Biochemist: This site mixes greasy side chains with amides, hydroxyls and charges, so a binder has to cover the nonpolar parts without stranding polar groups away from water. The protein is MurR, an HTH-type transcriptional regulator from Lysinibacillus, possibly just one domain of it.

The target sequence is: MNLLDRMRDQFHSFTEKEQVIASYIIQRTSIQNENITVLAKELNTSPATITRFCKKVGCKSFIEMKMELERGAAIHKSLNNQRT

The starting design, a 72-residue minibinder, is: MNFFGAFKSPRVAIRHFVLLMRLSLESGQLKRARKYRRKFKKFAKKNPKYRKEIKKILKEFDKKEKALLAAQ

Computed backbone of the complex, before any changes:
Amino acid sequence: MNLLDRMRDQFHSFTEKEQVIASYIIQRTSIQNENITVLAKELNTSPATITRFCKKVGCKSFIEMKMELERGAAIHKSLNNQRT
Amino acid sequence: MNFFGAFKSPRVAIRHFVLLMRLSLESGQLKRARKYRRKFKKFAKKNPKYRKEIKKILKEFDKKEKALLAAQ
Repeated sequence: MNLLDRMRDQFHSFTEKEQVIASYIIQRTSIQNENITVLAKELNTSPATITRFCKKVGCKSFIEMKMELERGAAIHKSLNNQRT
Repeated sequence: MNFFGAFKSPRVAIRHFVLLMRLSLESGQLKRARKYRRKFKKFAKKNPKYRKEIKKILKEFDKKEKALLAAQ
């Protein structure tokens, strides 16, 4: 089960703050250039809260979560480019 | 145009409200979904340029809520 599927499956158990974080991540194609501090400010929360959320959904860190998201996005984009 | 600029745009915020309302409603969290609906309505007051679009979205949400409640 990939990261986005895990977030959608766990959505009902998230706090309101965690649901806002999840919504942000579910709707993004890439967060590769974001650092955790800038993301925390955008979501009106702390880097510690974002790190805790990453661990809750099965990632060791925010960096690992970014890598999982980029891996999924790269595969999807490559398959779409082959359809011409 | 990085994501931070796009996140601050009203169009990005609308997409977040839509997703929050939809997922909460689909998971049976009616109180949470209605809270997001109230916040979205307040957002519409602050963003009059998008008021017609948001009103349409709220009507679609209300139809879905009624359908889910009627299917019990």

Structural biologist: Every structure and binding effect here is computed, reflecting a model's judgment of the interface rather than a measurement. Each step is compared with the current lead, initially the starting design.

Biochemist: What does Tyr36Phe do in the binder's second helix?

Structural biologist: It gives a predicted loss. Tyr36 lies against the target's Glu16 and hydrogen bonds to its Gln19, whereas the variant cannot be placed reliably. Phenylalanine lacks only the hydroxyl, so that group probably matters. Tyrosine stays.

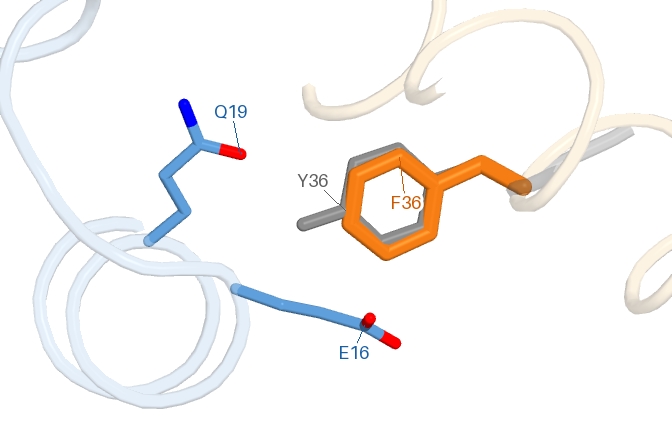
Tyr36Phe beside Glu16 and Gln19, with the old side chain gray, the new one orange and target residues blue. These views use one predicted model apiece and draw its polar contacts as dashes; the text follows the consensus of the predictions, so the two can differ.

Biochemist: And Phe4Tyr/His16Gln/Leu19Arg?

Structural biologist: Predicted affinity is about the same, so none is kept. In the binder's N-terminal loop, Tyr4 reaches the target's Val20, where Phe4 had no steady partner. On the first helix, Gln16 retains histidine's hydrogen bond to target Ser23 and adds bonds to the backbone of Val20 and Tyr24. Arg19 still meets Ser23 and Gln27 but gives up leucine's contact with Ile26. These effects may offset one another.

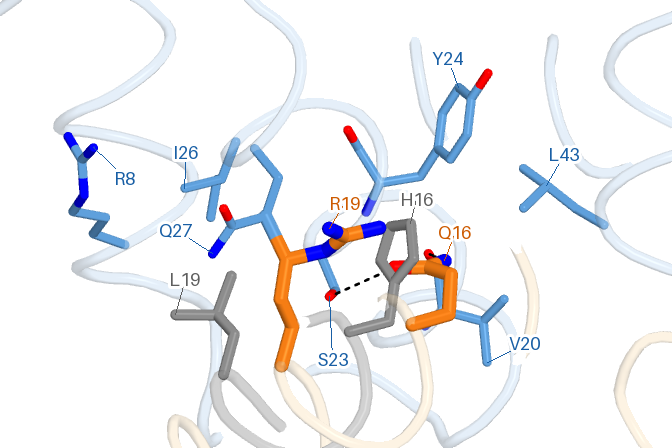
His16Gln and Leu19Arg near the target's Val20, Ser23, Tyr24, Ile26 and Gln27.

Biochemist: What about Val12Thr, on that same helix?

Structural biologist: The calculation is indifferent. Neither side chain steadily touches the target, so trading a methyl for a hydroxyl has little to act on. Valine remains.

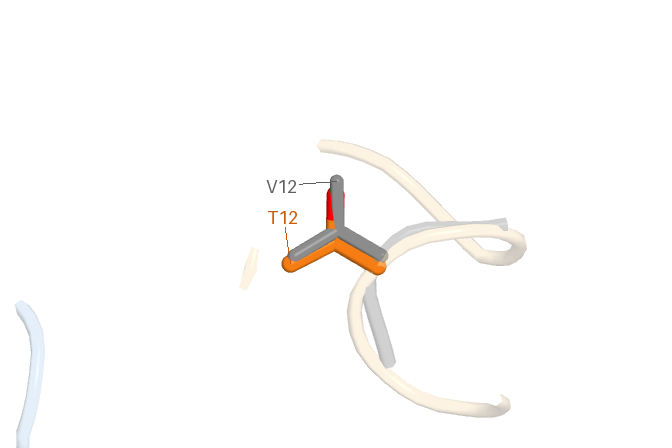
Val12Thr, with no target residue close enough to draw.

Biochemist: Does Ile57Val matter?

Structural biologist: No appreciable effect is predicted, and isoleucine stays. Both versions of this third-helix residue lack a lasting target contact.

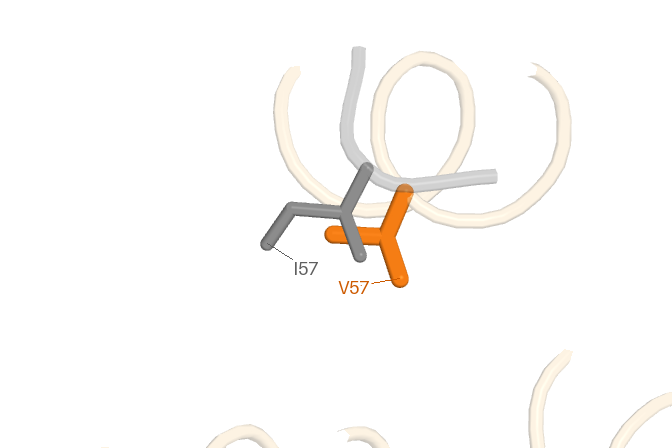
Ile57Val, with no target residue in drawing range.

Biochemist: How does His16Tyr/Leu19Ile/Ser24Lys fare?

Structural biologist: It is strongly disfavored, with no trustworthy bound arrangement. In the current lead, His16 bonds to target Ser23 and rests on Tyr24, Leu19 covers Ser23, Ile26 and Gln27, and the binder's Ser24 grazes Phe11 and Gln19. A larger ring, altered branching or a long charged chain could each disturb this face of the first helix, so none can be singled out.

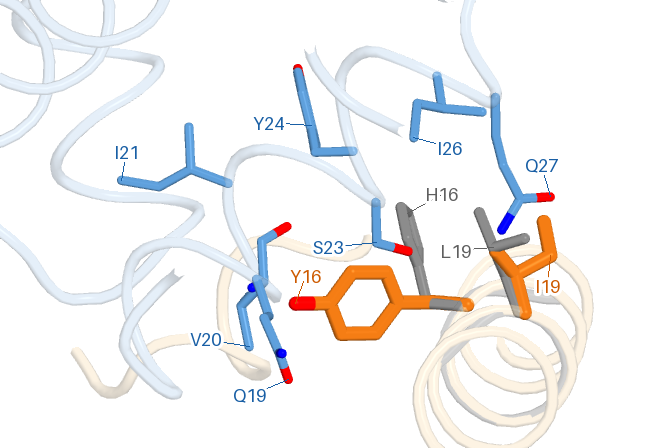
An overlay of His16Tyr and Leu19Ile near the target's Ser23, Tyr24, Ile26 and Gln27.

Biochemist: What happens with Lys35Glu?

Structural biologist: It is expected to reduce affinity. From the second helix, Lys35 lies along the target's Glu16 and forms a salt bridge with it. Glu35 makes no steady contact, plausibly because like charges now repel. The lysine is retained.

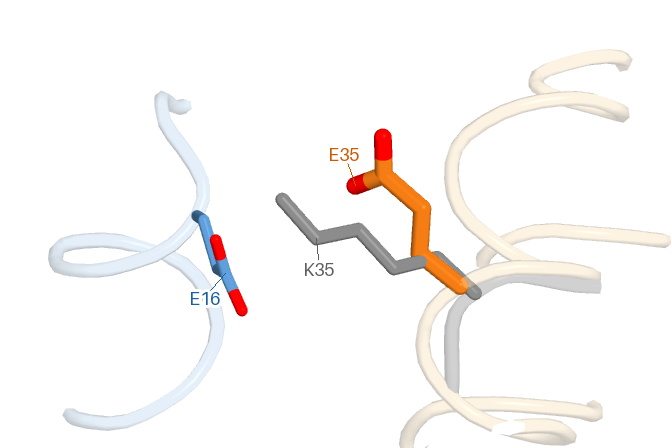
Lys35Glu with the target's Glu16.

Biochemist: And Phe3Tyr/Lys8Arg/Ser24Ala?

Structural biologist: That is a predicted gain, and it becomes the current lead. In the N-terminal loop, Phe3 sat on target Tyr24, while Tyr3 lies against Glu16 and Val20 and hydrogen bonds to Glu16. Lys8 only brushed target Glu42, and Arg8 comes near Arg28, a like charge that would not explain a gain. Ala24, like the serine, hardly reaches Phe11.

The loop also picks up contacts nearby: Asn2 makes a backbone hydrogen bond with target Asn44, Phe4 settles on Leu43, and Gly5 pairs backbone to backbone with Glu42. The binder's His16 loses its bond to Ser23, and its Lys39 the salt bridge to Glu16. A better-seated loop may outweigh those costs, but the credit belongs to the changes jointly.

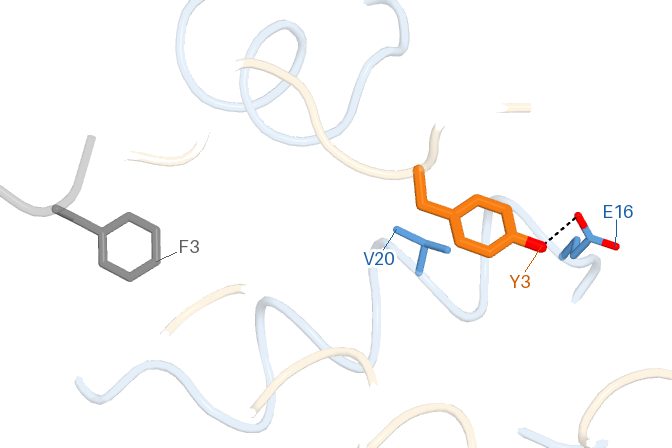
An overlay of Phe3Tyr beside the target's Glu16 and Val20.

Biochemist: What does Leu20Met do on the first helix?

Structural biologist: It brings a large predicted loss. Leu20 nestles against the target's Gln19, Val20 and Ser23, and with methionine the binder's placement becomes uncertain. Both are hydrophobic, so leucine's compact, branched shape seems important.

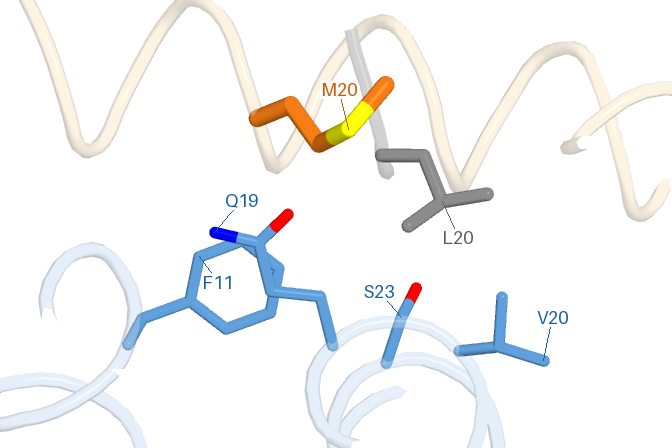
Leu20Met among the target's Phe11, Gln19, Val20 and Ser23.

Biochemist: And Leu20Tyr?

Structural biologist: The calculation strongly disfavors it, again without a reliable complex. A rigid phenol ring may be too bulky for the space leucine fills beside target Val20.

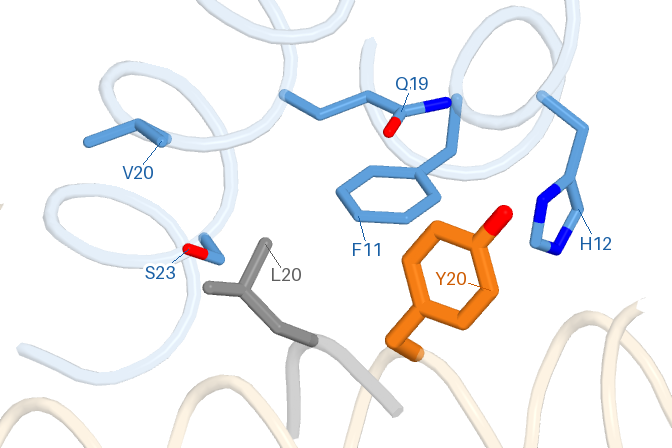
Leu20Tyr near the target's Phe11, His12, Gln19, Val20 and Ser23.

Biochemist: What about Ala13Arg, also on the first helix?

Structural biologist: It is expected to enhance affinity, and it joins the current lead. Neither alanine nor arginine holds a steady target contact, so the contacts leave this gain unexplained.

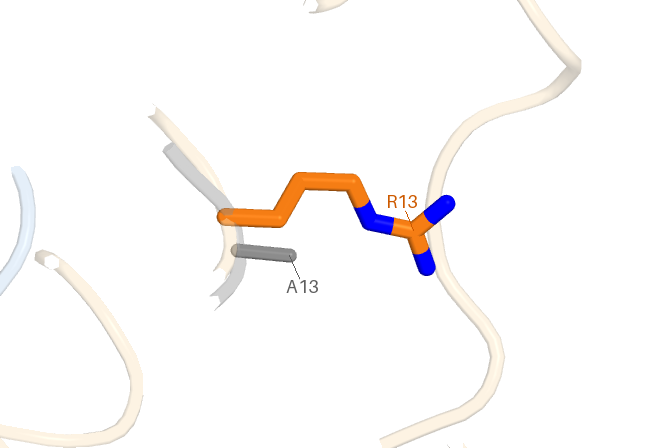
Ala13Arg, with no target residue near enough to draw.

Biochemist: How does Phe4Tyr do on its own?

Structural biologist: A large loss is predicted. In this model of the current lead, Phe4 only skims the target's Glu42 and Asn44, and the variant has no dependable placement. Such light contacts explain little. The same change was part of a neutral combination earlier, so its cost may depend on the surrounding sequence.

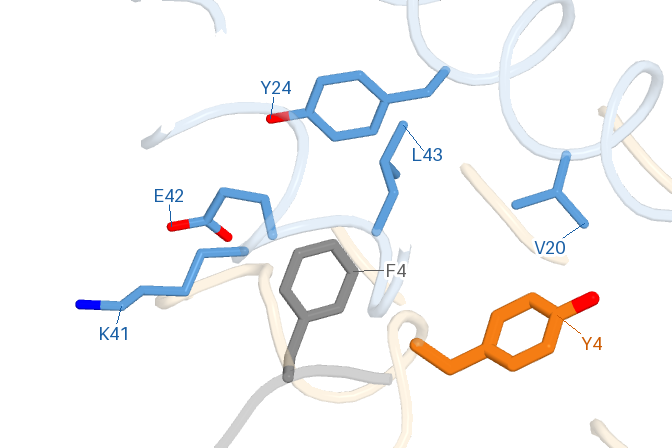
An overlay of Phe4Tyr near the target's Tyr24, Lys41, Glu42 and Leu43.

Biochemist: And Gln29Arg, in the loop after the first helix?

Structural biologist: It is expected to reduce affinity sharply. Gln29 rests on the target's His12 and hydrogen bonds to its backbone and to Gln19. Arginine keeps the His12 contacts and adds a bond to the Phe14 backbone, but loses Gln19. An amide both donates and accepts hydrogen bonds, while guanidinium only donates, which may make glutamine the better match.

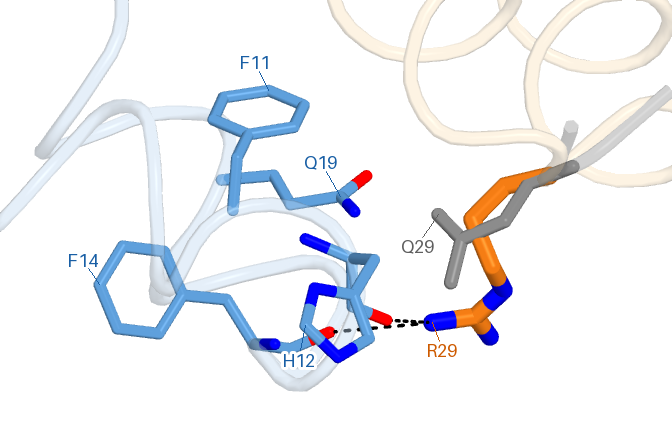
Gln29Arg with the target's Phe11, His12, Phe14 and Gln19.

Biochemist: What follows from Arg8Ser?

Structural biologist: A large predicted loss, with the bound position left in doubt. As modelled in the current lead, the binder's Arg8 is still near target Arg28, but it also forms salt bridges with Glu34 and Glu42 and lies against the latter. Serine has neither the reach nor the charge for that.

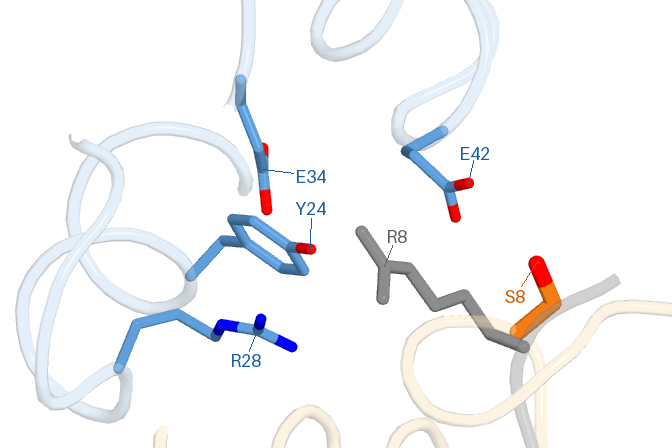
An overlay of Arg8Ser near the target's Tyr24, Arg28, Glu34 and Glu42.

Biochemist: And Arg8Ala?

Structural biologist: It too is heavily disfavored and yields no convincing complex. A methyl cannot bridge to those target glutamates either, which suggests that their attraction outweighs repulsion from Arg28. Arginine stays.

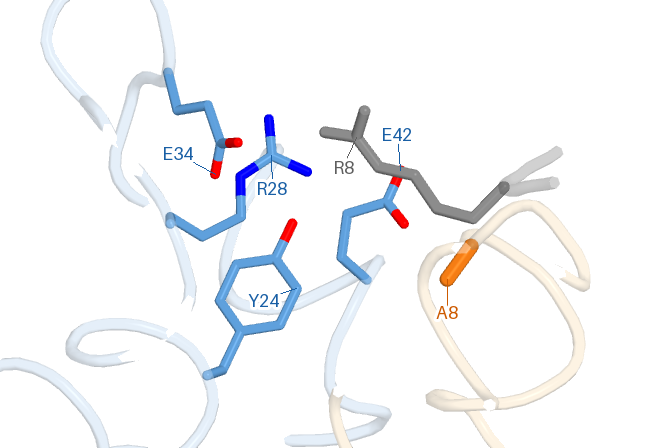
An overlay of Arg8Ala near the target's Arg28, Glu34 and Glu42.

Biochemist: What does Leu20Asn give?

Structural biologist: Predicted affinity falls steeply, and the binder cannot be positioned with confidence. Asparagine has roughly leucine's branching but would put a polar amide against target Val20. Together with methionine and tyrosine, it suggests that this spot needs both the shape and the hydrophobicity of leucine.

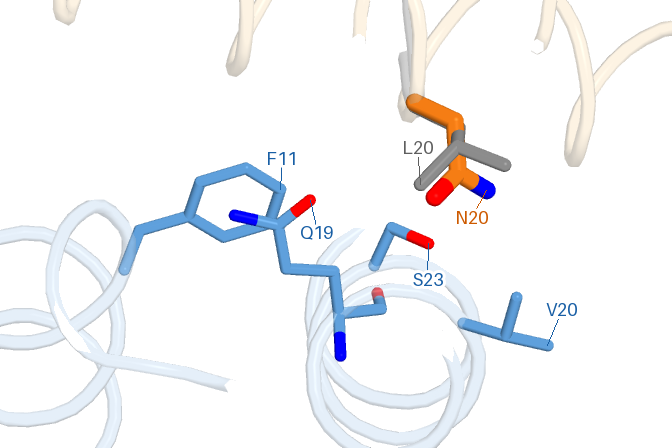
An overlay of Leu20Asn among the target's Phe11, Gln19, Val20 and Ser23.

Biochemist: How about Tyr3Phe?

Structural biologist: The calculation disfavors it, so tyrosine remains. Phe3 lies on the target's Val20, while Tyr3 in this comparison only brushes Leu43 and Asn44, which does not account for the result. The hydroxyl's bond to Glu16, seen earlier, could be the reason, but the loop's contacts vary between predictions.

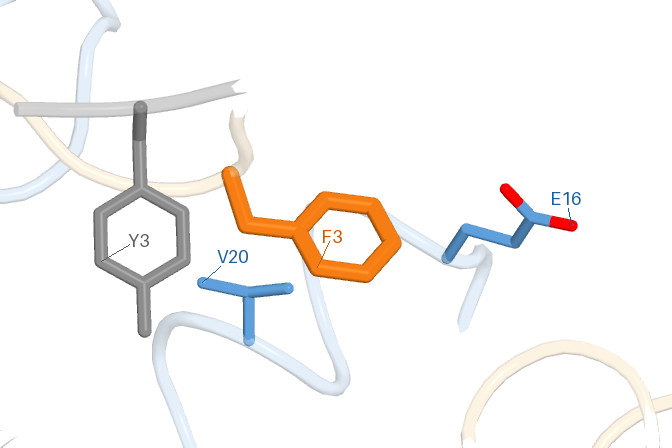
An overlay of Tyr3Phe beside the target's Glu16 and Val20.

Biochemist: And His16Phe?

Structural biologist: That is a predicted loss. Here the binder's His16 hydrogen bonds to target Ser23 once more, and to the backbone of Val20 and Tyr24. Phenylalanine lies against the same residues but makes none of those bonds, so covering the patch appears insufficient without a polar group.

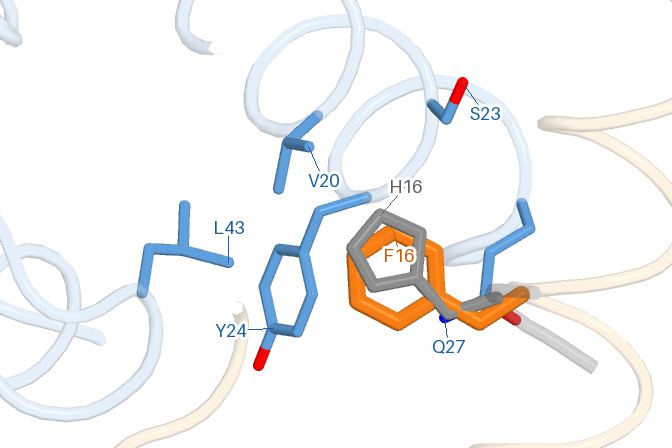
His16Phe against the target's Val20, Ser23 and Tyr24.

Biochemist: What about His16Thr?

Structural biologist: It is favored by the calculation and enters the current lead. Threonine gives up histidine's hydrogen bonds and the Val20 contact, stays against target Ser23 and Tyr24, and bonds to Gln27 instead. The binder's Val12 now leans on Tyr24, and its Arg15 on Gln27. A smaller side chain that can still hydrogen bond may let the helix sit more snugly.

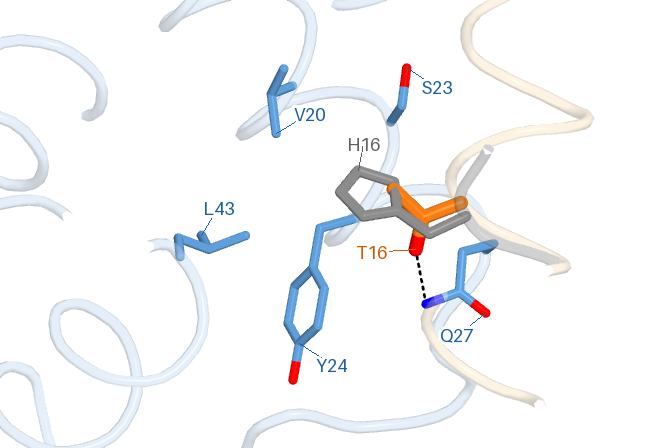
His16Thr near the target's Ser23, Tyr24 and Gln27.

Biochemist: What does Phe7Met do in the N-terminal loop?

Structural biologist: Predicted affinity is essentially unchanged, so phenylalanine stays. Phe7 just grazes the target's Glu42, and methionine finds no steady partner. The binder's Leu19 also slips off Ser23, without an evident cost.

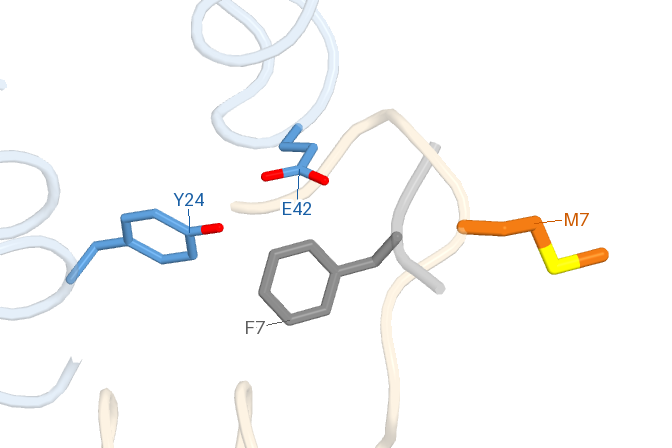
Phe7Met near the target's Tyr24 and Glu42.

Biochemist: Which design comes out best overall?

Structural biologist: The one carrying Phe3Tyr/Lys8Arg/Ala13Arg/His16Thr/Ser24Ala. It shows a large predicted gain over the starting design, and its interface is modelled with confidence.

Its sequence is: MNYFGAFRSPRVRIRTFVLLMRLALESGQLKRARKYRRKFKKFAKKNPKYRKEIKKILKEFDKKEKALLAAQ

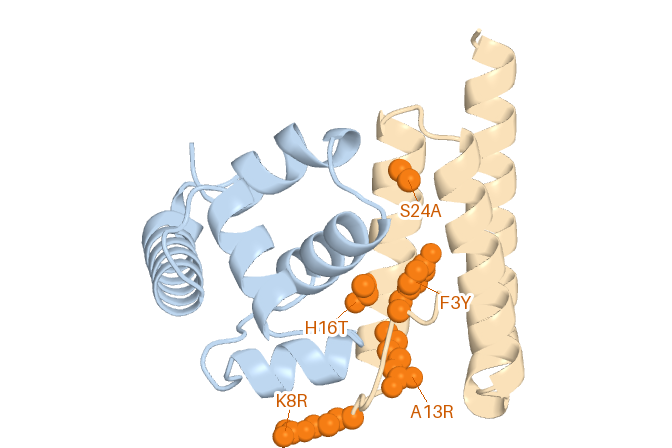
The whole final complex, with the target pale blue, the binder pale orange and side chains that differ from the start as orange spheres.

Biochemist: So what does this target want from a binder?

Structural biologist: The predictions favor a closely fitted first helix with polar contacts on either side. On that helix, binder position 20 wants leucine against the target's Gln19, Val20 and Ser23, flanked by Leu19 on Ile26 and Leu23 on Phe11, though those flanking leucines are never varied alone. Position 16 does best with small, polar threonine, which bonds to target Gln27, as does the binder's Arg15.

Around the target's Glu16 and Gln19, the calculation favors complementary charge and hydrogen bonding: glutamine at binder position 29, lysine at 35 and tyrosine at 36, supported by the untested Arg32. In the N-terminal loop it prefers tyrosine at 3, phenylalanine at 4 and arginine at 8, although that arginine's salt bridges do not appear in every model. The loop's backbone also bonds to target Glu42 and Asn44. Arginine at binder position 13 is favored for no visible reason.

The things to avoid, by these predictions, are methionine, tyrosine or asparagine at 20, phenylalanine at 16, arginine at 29, an acid at 35, a short neutral side chain at 8, a hydroxyl added to Phe4 in the final loop, and removal of the hydroxyl from Tyr3 or Tyr36.